A glutamate sits on a loop of the target, a ChrR-like cupin domain-containing protein from unclassified Candidatus Rokubacteria, and faces the strands of a 91-residue minibinder. Every structure and binding outcome here comes from computed models of the pair, not from measurement.

Target: MIVKETARSTYLDVARIAWEPTRFPGVDVKPLYQDASGRQTSLVRMAPGARLPRHRHVGIEQSYVLEGSLVDEDGACGAGDFVWRRAGSVHEAWSPDGCLVLGVFEQPNEFLDR

Starting binder: GKSVTFSVRRPEDDERHLSLRFEVREDEPFTPEDWKLIEEASERVAEVVGLPVLGHMDDDYYLLAVLVDSEEQLARLKEIVEEAARELARR

Here is the predicted structure of the unmutated complex.
């Protein structure tokens, strides 16, 4: 929910934004920012065992892990740590014990297993 | 073909409100024309709720969810998303 909007800034009360289930079981989002170019910033919550199936990072994706861990084929990113993905890269991601992540996306992801 | 749905739910973490969900899903990336219709619907939703609205975007999926303050507002929002659904389905 927007708390305050000025000519320069928009202030959000993130606690008052509802978690919304996505199409992927156990993966919920709170959108925080988006623009016409396709940039978006969201909080992403993954339940234990949740997966993001194989996808391409169309632009750079940056993730700050607030709680738990975010895992892919190459490794794991835990609470307080940061990982970013090169544009064009492909992976699957999952969270064995669940996680809370701040995700910053230059472009929407392309999910490959249609 | 596009699958366009809307639904109403009570969010787990906000028992005072209903959430109107508008989902668009496709087997291939949305075209610029599809995105324009989605953006137009989102702008009309924002006018009704009086605040900017934000969705979740993948190249073939869009999810917009808004908290609803009243039955009157819900009816107005349903009308907007139903029109968008018809326009997207014709494409």
């Amino acid at each position: 929910m927007i708390v305050k909007e000025t000519a320069r800034s928009t202030y959000l009360d993130v606690a008052r934004i509802a978690w919304e289930p996505t199409r992927f079981p156990g993966v919920d989002v709170k959108p925080l920012y988006q623009d016409a170019s396709g940039r978006q910033t969201s909080l992403v919550r993954m339940a234990p065992g949740a997966r993001l199936p194989r996808h391409r990072h169309v632009g750079i994706e940056q993730s700050y892990v607030l709680e738990g861990s975010l895992v892919d084929e190459d490794g794991a990113c835990g609470a307080g740590d940061f990982v970013w993905r090169r544009a064009g890269s492909v992976h699957e991601a999952w969270s064995p014990d669940g996680c809370l992540v701040l995700g910053v996306f230059e472009q929407p992801n392309e999910f490959l297993d249609r | 073909g596009k699958s366009v749905t809307f639904s109403v739910r009570r969010p787990e973490d906000d028992e005072r409100h209903l959430s109107l969900r508008f989902e668009v899903r496709e087997d291939e990336p949305f075209t610029p024309e599809d995105w324009k219709l989605i953006e137009e619907a989102s702008e009309r939703v924002a006018e009704v709720v009086g605040l900017p609205v934000l969705g979740h975007m993948d190249d073939d999926y869009y999810l917009l969810a808004v908290l609803v303050d009243s039955e009157e507002q819900l009816a107005r929002l349903k009308e907007i998303v139903e029109e968008a659904a018809r326009e997207l389905a014709r494409r």

That glutamate, Glu20, forms salt bridges with binder Arg9 and Arg21 and a hydrogen bond with binder Ser19. Elsewhere, binder Asp58, Asp59 and Asp60 face target Arg23 and Arg114. Each candidate is built on and compared with the best design so far, called the reference. Substitutions are always in the binder.

Applied to the starting reference, G55W with Y61D is predicted to disfavor binding. Binder Gly55 makes a backbone hydrogen bond to target Gln34, and binder Tyr61 rests against target Arg23. The candidate cannot be placed reliably, so the cause stays open.

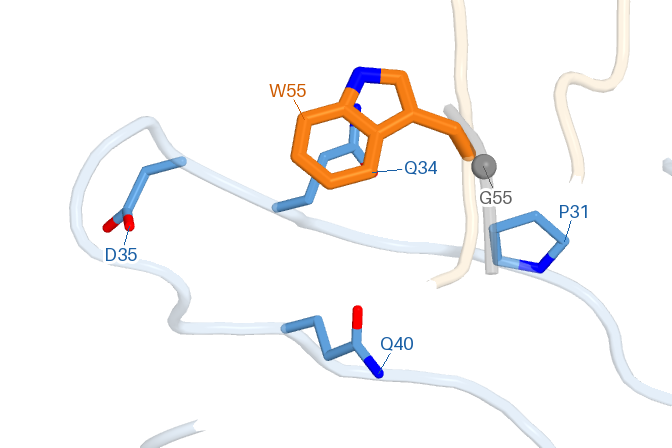
G55W with target Pro31, Gln34, Asp35 and Gln40, the old residue in gray, the new in orange and the target in blue. Each close-up shows one of several predicted models, with close polar atoms joined by dashes; the description keeps to bonds found in a majority of the models.

The R9Q and D59N candidate's affinity is estimated to be far lower than the reference's. Both remove charges used in salt bridges, to target Glu20 and Arg114 respectively. That may explain the drop, but there is no dependable pose to check.

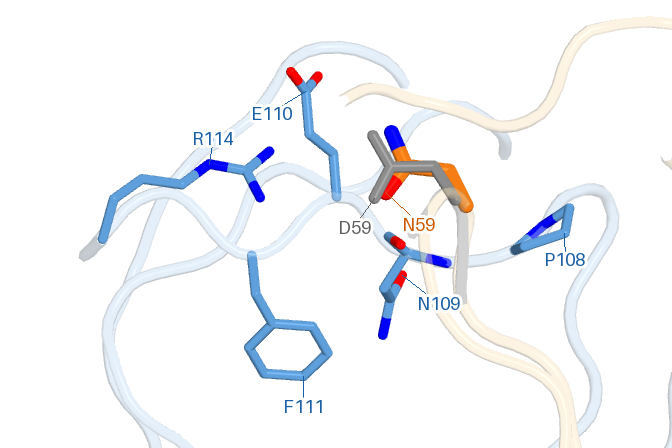
D59N with target Asn109, Glu110 and Arg114.

R9E with L54I leaves a much weaker predicted binder, again with an uncertain pose. Binder Leu54 originally lies along target Pro31 to Gln34, while R9E puts a negative charge where arginine paired with target Glu20, plausibly causing repulsion.

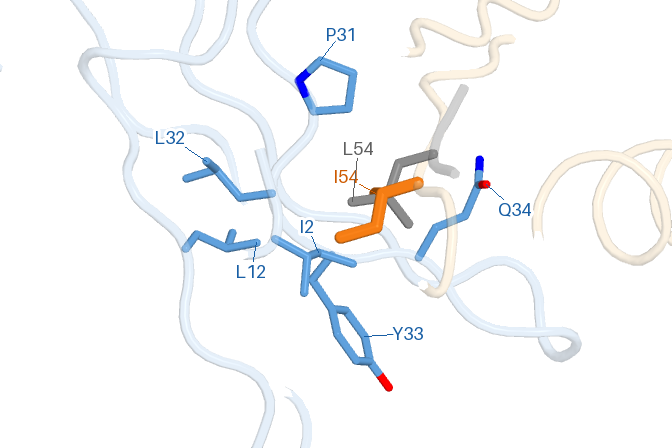
L54I with target Pro31, Leu32, Tyr33 and Gln34.

Carrying D60A, the binder is expected to attach more firmly. Alanine gives up salt bridges to target Arg23 and Arg114, which hardly explains a gain. However, binder Asp59 now hydrogen-bonds to the backbone of target Phe111, and binder His56 and Tyr61 reach target Thr22, so the region may settle better. D60A is kept.

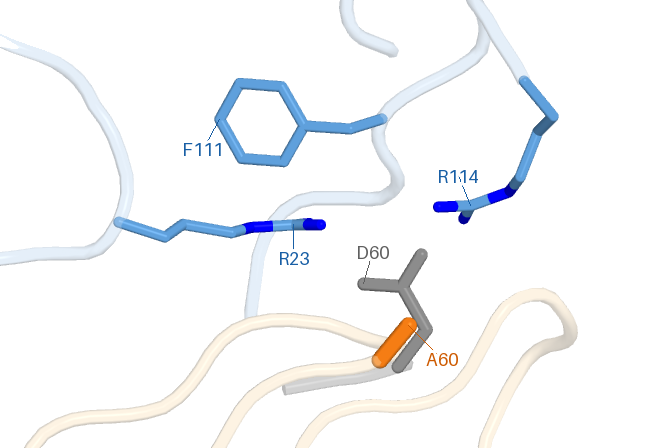
D60A with target Arg23, Phe111 and Arg114.

With H17Q and A65K, modelled binding improves greatly. Binder His17 has no lasting contact, whereas glutamine lies against target Ile2 and Ile17 and hydrogen-bonds to the target backbone at Arg16 and Ala18. Binder Ala65 merely touches target Glu20, whereas lysine adds a salt bridge to it and leans on target Ile17. The pose also shifts, so neither substitution can claim the credit alone. Both join the reference.

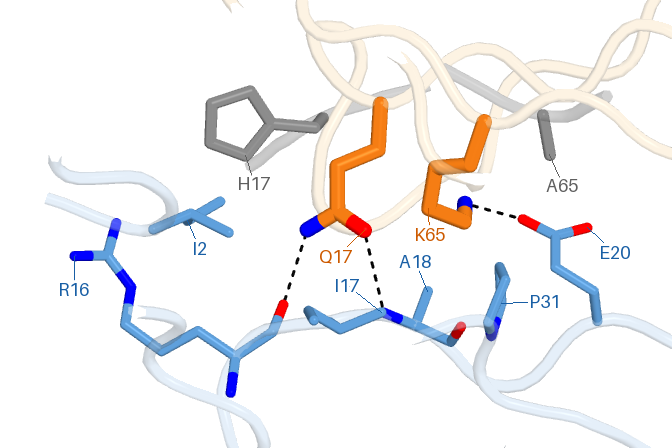
A65K and H17Q with target Ile2, Arg16, Ile17, Ala18 and Glu20.

Applied to this reference, R21E with M57Y is computed to disfavor binding heavily. Binder Arg21 pairs with target Glu20, so reversing its charge could repel. Binder Met57 sits against target Pro108, where a rigid ring may fit poorly. No trustworthy pose emerges to test either idea.

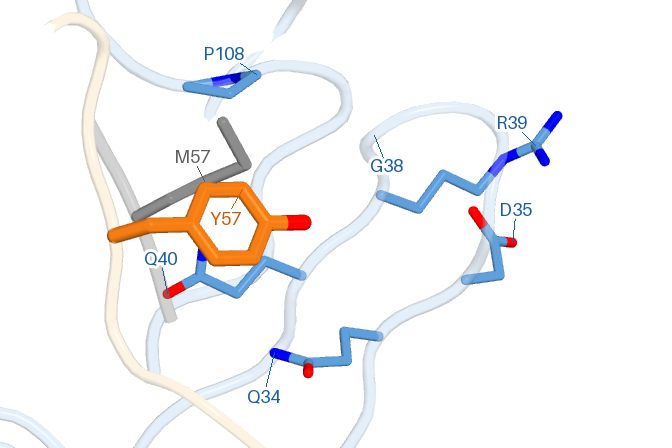
M57Y with target Gln34, Gln40 and Pro108.

The S19N candidate's affinity is estimated to be far below the reference's. Like serine, asparagine hydrogen-bonds to target Glu20, and it also presses against that residue. Contacts with target Met1 to Val3 rearrange, but nothing clearly accounts for so large a loss.

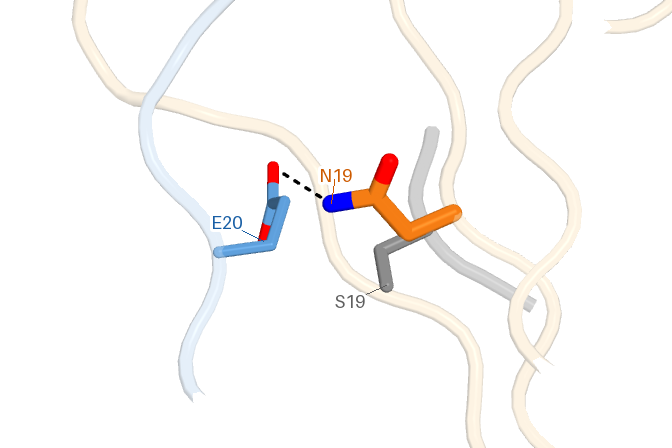
S19N with target Glu20.

Together, R25G, P29R, L67E and L77I leave a stronger predicted binder. Unlike proline, binder Arg29 reaches the target, forming a salt bridge with Glu110 and a hydrogen bond to the Phe111 backbone, despite target Arg114 nearby. Binder Leu67 rests on target Ile2 and Val3, and glutamate hydrogen-bonds to their backbone. Binder positions 25 and 77 make no persistent contact before or after. The new polar contacts are plausible contributors, though none is isolated, and all four substitutions carry forward.

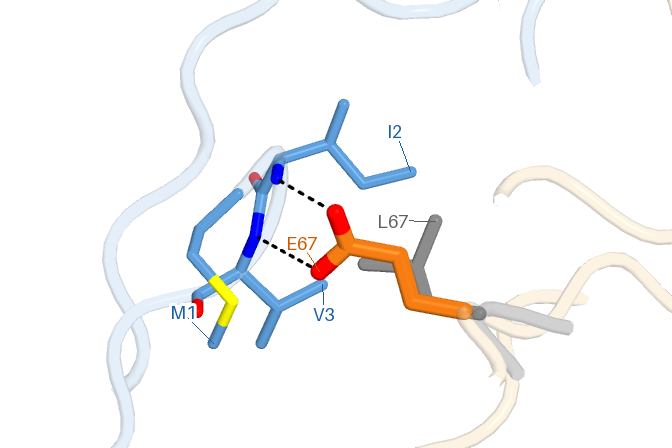
L67E with target Met1, Ile2 and Val3.

Carrying R29M and Y61R, the binder is expected to attach less firmly. Binder Arg61 preserves tyrosine's contacts with target Pro21 and Thr22, but binder Met29 loses the bonds to target Glu110 and Phe111, making it the likelier cause.

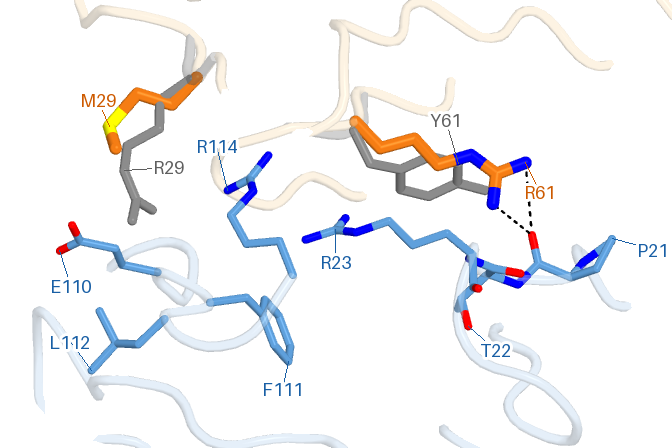
Y61R and R29M with target Pro21, Thr22, Glu110 and Phe111.

With S19F and K65R, modelled binding is about unchanged. Binder Phe19 trades a hydrogen bond to target Glu20 for packing against it and target Ala18. Binder Arg65 stays on target Ile17 but loses lysine's salt bridge. Gains may offset losses, and the reference stands.

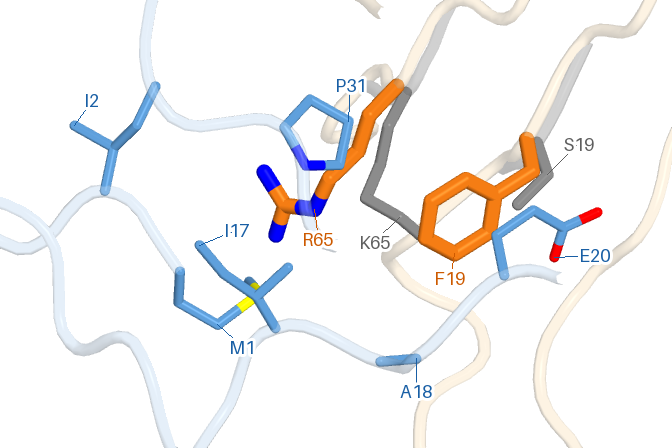
K65R and S19F with target Ile17, Ala18 and Glu20.

Applied to the reference, R9Q with D13F is predicted to disfavor binding. Binder Phe13 finds a new contact on target Arg16, but binder Gln9 keeps neither the salt bridge to target Glu20 nor the hydrogen bond to the backbone of target Trp19. Those losses seem to outweigh the gain.

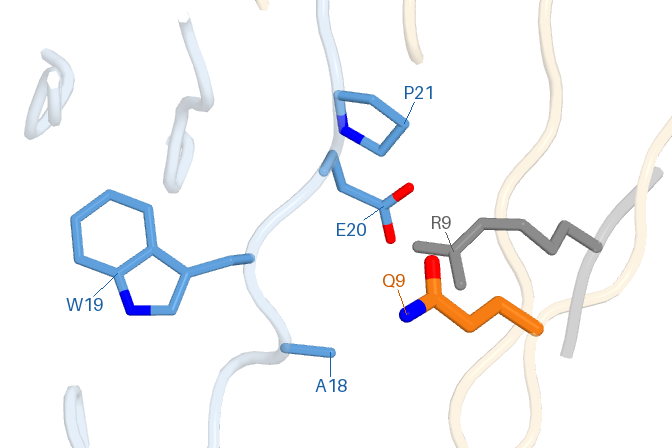
R9Q with target Trp19, Glu20 and Pro21.

The candidate combining R9H, Q17L, A60F and E67A has an estimated affinity far lower than the reference's. Binder Phe60 nestles among target Arg23, Phe24, Phe111 and Arg114. Meanwhile, binder positions 9, 17 and 67 lose their hydrogen bonds to the target backbone, and salt bridges to target Glu20 and Arg23 break. The extra packing apparently cannot compensate.

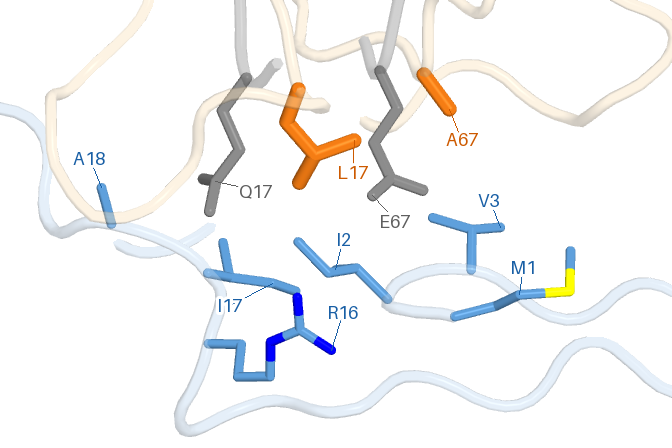
Q17L and E67A with target Ile2, Val3, Arg16 and Ala18.

L54I alone leaves a binder predicted to be about equally good, and is not adopted. Isoleucine keeps leucine's contacts with target Leu12 and Pro31 and adds target Leu32 and Tyr33. This tolerance points toward R9E as the problem in their earlier pairing, although the reference has since changed.

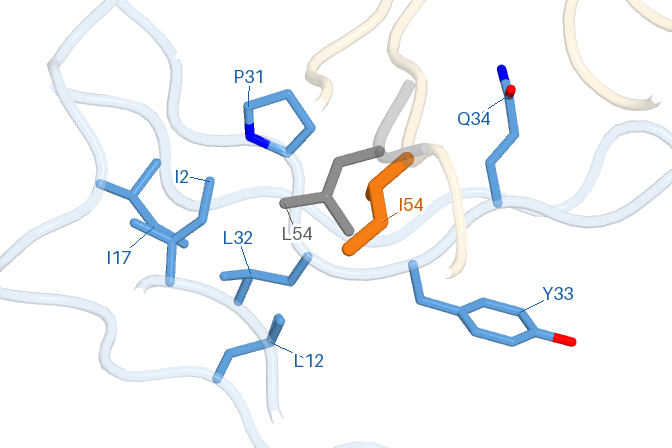
L54I with target Leu12, Pro31, Leu32 and Tyr33.

Carrying E39Q, the binder is expected to attach about as firmly as before. Either side chain only grazes target Asp35 and Ala36, so the charge probably matters little. The reference stays.

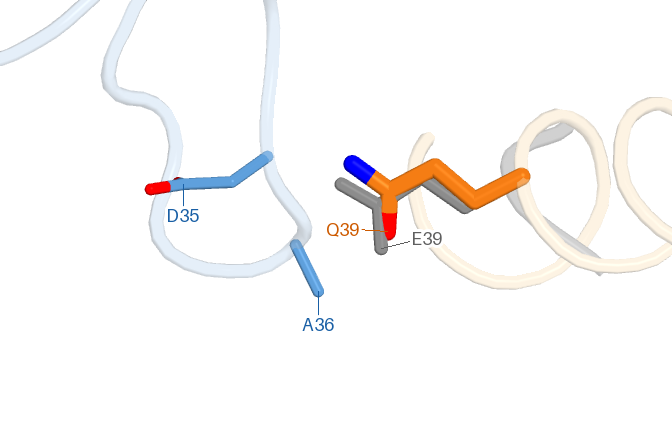
E39Q with target Asp35 and Ala36.

With G55L, modelled binding is compromised. Leucine reaches target Gln34, which glycine now only brushes, but binder Tyr62 loses its packing there and binder Tyr61 slips off target Thr22. Bulk may displace the neighbors, which would also fit the earlier G55W candidate.

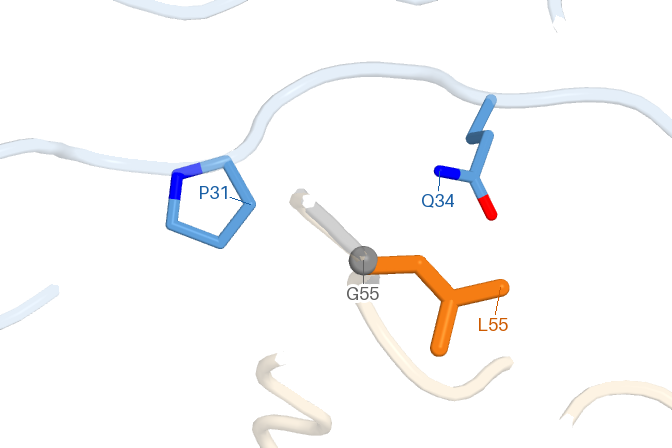
G55L with target Pro31 and Gln34.

Applied together, R9W, L54I, Y61R and Y62N are computed to disfavor binding. Binder Trp9 hydrogen-bonds to target Glu20 but cannot form arginine's salt bridge, and the shorter binder Asn62 loses tyrosine's hold on target Gln34. Binder Ile54 and Arg61 still reach target Pro31 and Pro21 respectively, so suspicion falls more on the other two.

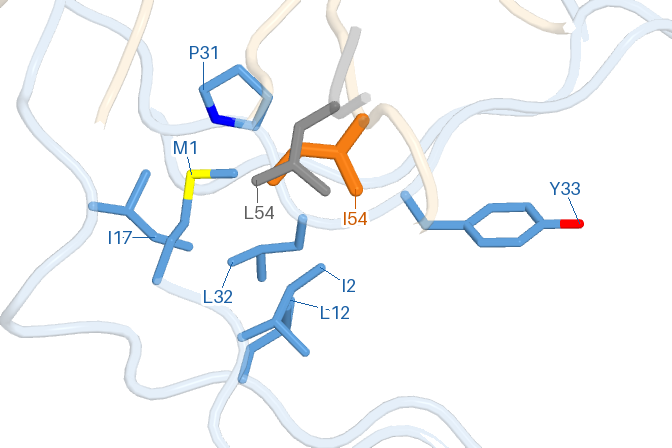
L54I with target Met1, Pro31 and Leu32.

The Q17L candidate's affinity is estimated to be lower than the reference's. Leucine still lies against target Ile2 and Ile17, but has no amide to bond with the target backbone at Arg16 and Ala18. Binder Arg9 also loses its bond to target Trp19. Packing alone appears insufficient here.

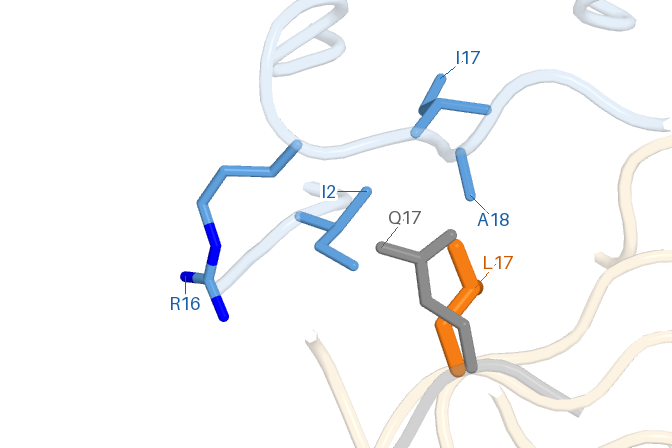
Q17L with target Ile2, Arg16, Ile17 and Ala18.

The best design overall carries H17Q, R25G, P29R, D60A, A65K, L67E and L77I. Its interface is modelled with confidence, and its predicted binding is far better than the starting design's.

Final binder: GKSVTFSVRRPEDDERQLSLRFEVGEDERFTPEDWKLIEEASERVAEVVGLPVLGHMDDAYYLLKVEVDSEEQLARIKEIVEEAARELARR

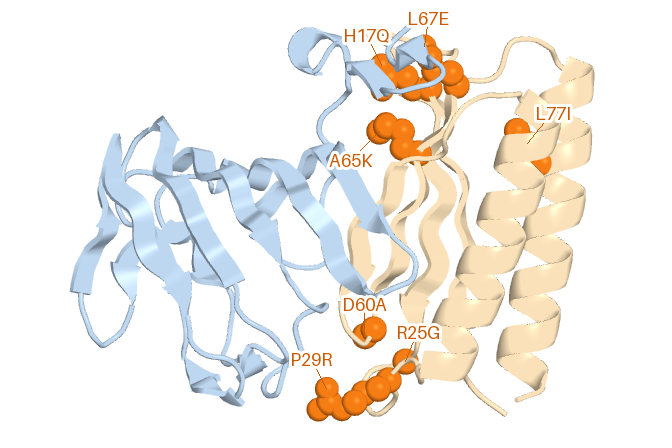
The whole final complex, with the target pale blue, the binder pale orange and side chains that differ from the start as orange spheres.

For this target, the predictions favor surrounding Glu20 with positive charge from binder Arg9, Arg21 and Lys65, supported by Ser19. They also favor polar side chains that reach the target's backbone, most clearly glutamine at binder position 17 and probably glutamate at 67. Binder Arg29 suits target Glu110, while binder Asp58 and Asp59 answer target Arg23 and Arg114, and alanine does better than another aspartate at binder position 60. Either leucine or isoleucine serves at binder position 54, against target Leu12 and Pro31.

In the binder, the predictions argue against bulk at 55, asparagine at 19 and leucine at 17. They also discourage replacing Arg9, Arg21, Arg29, Asp59, Tyr61 or Tyr62, although that evidence comes only from combined substitutions.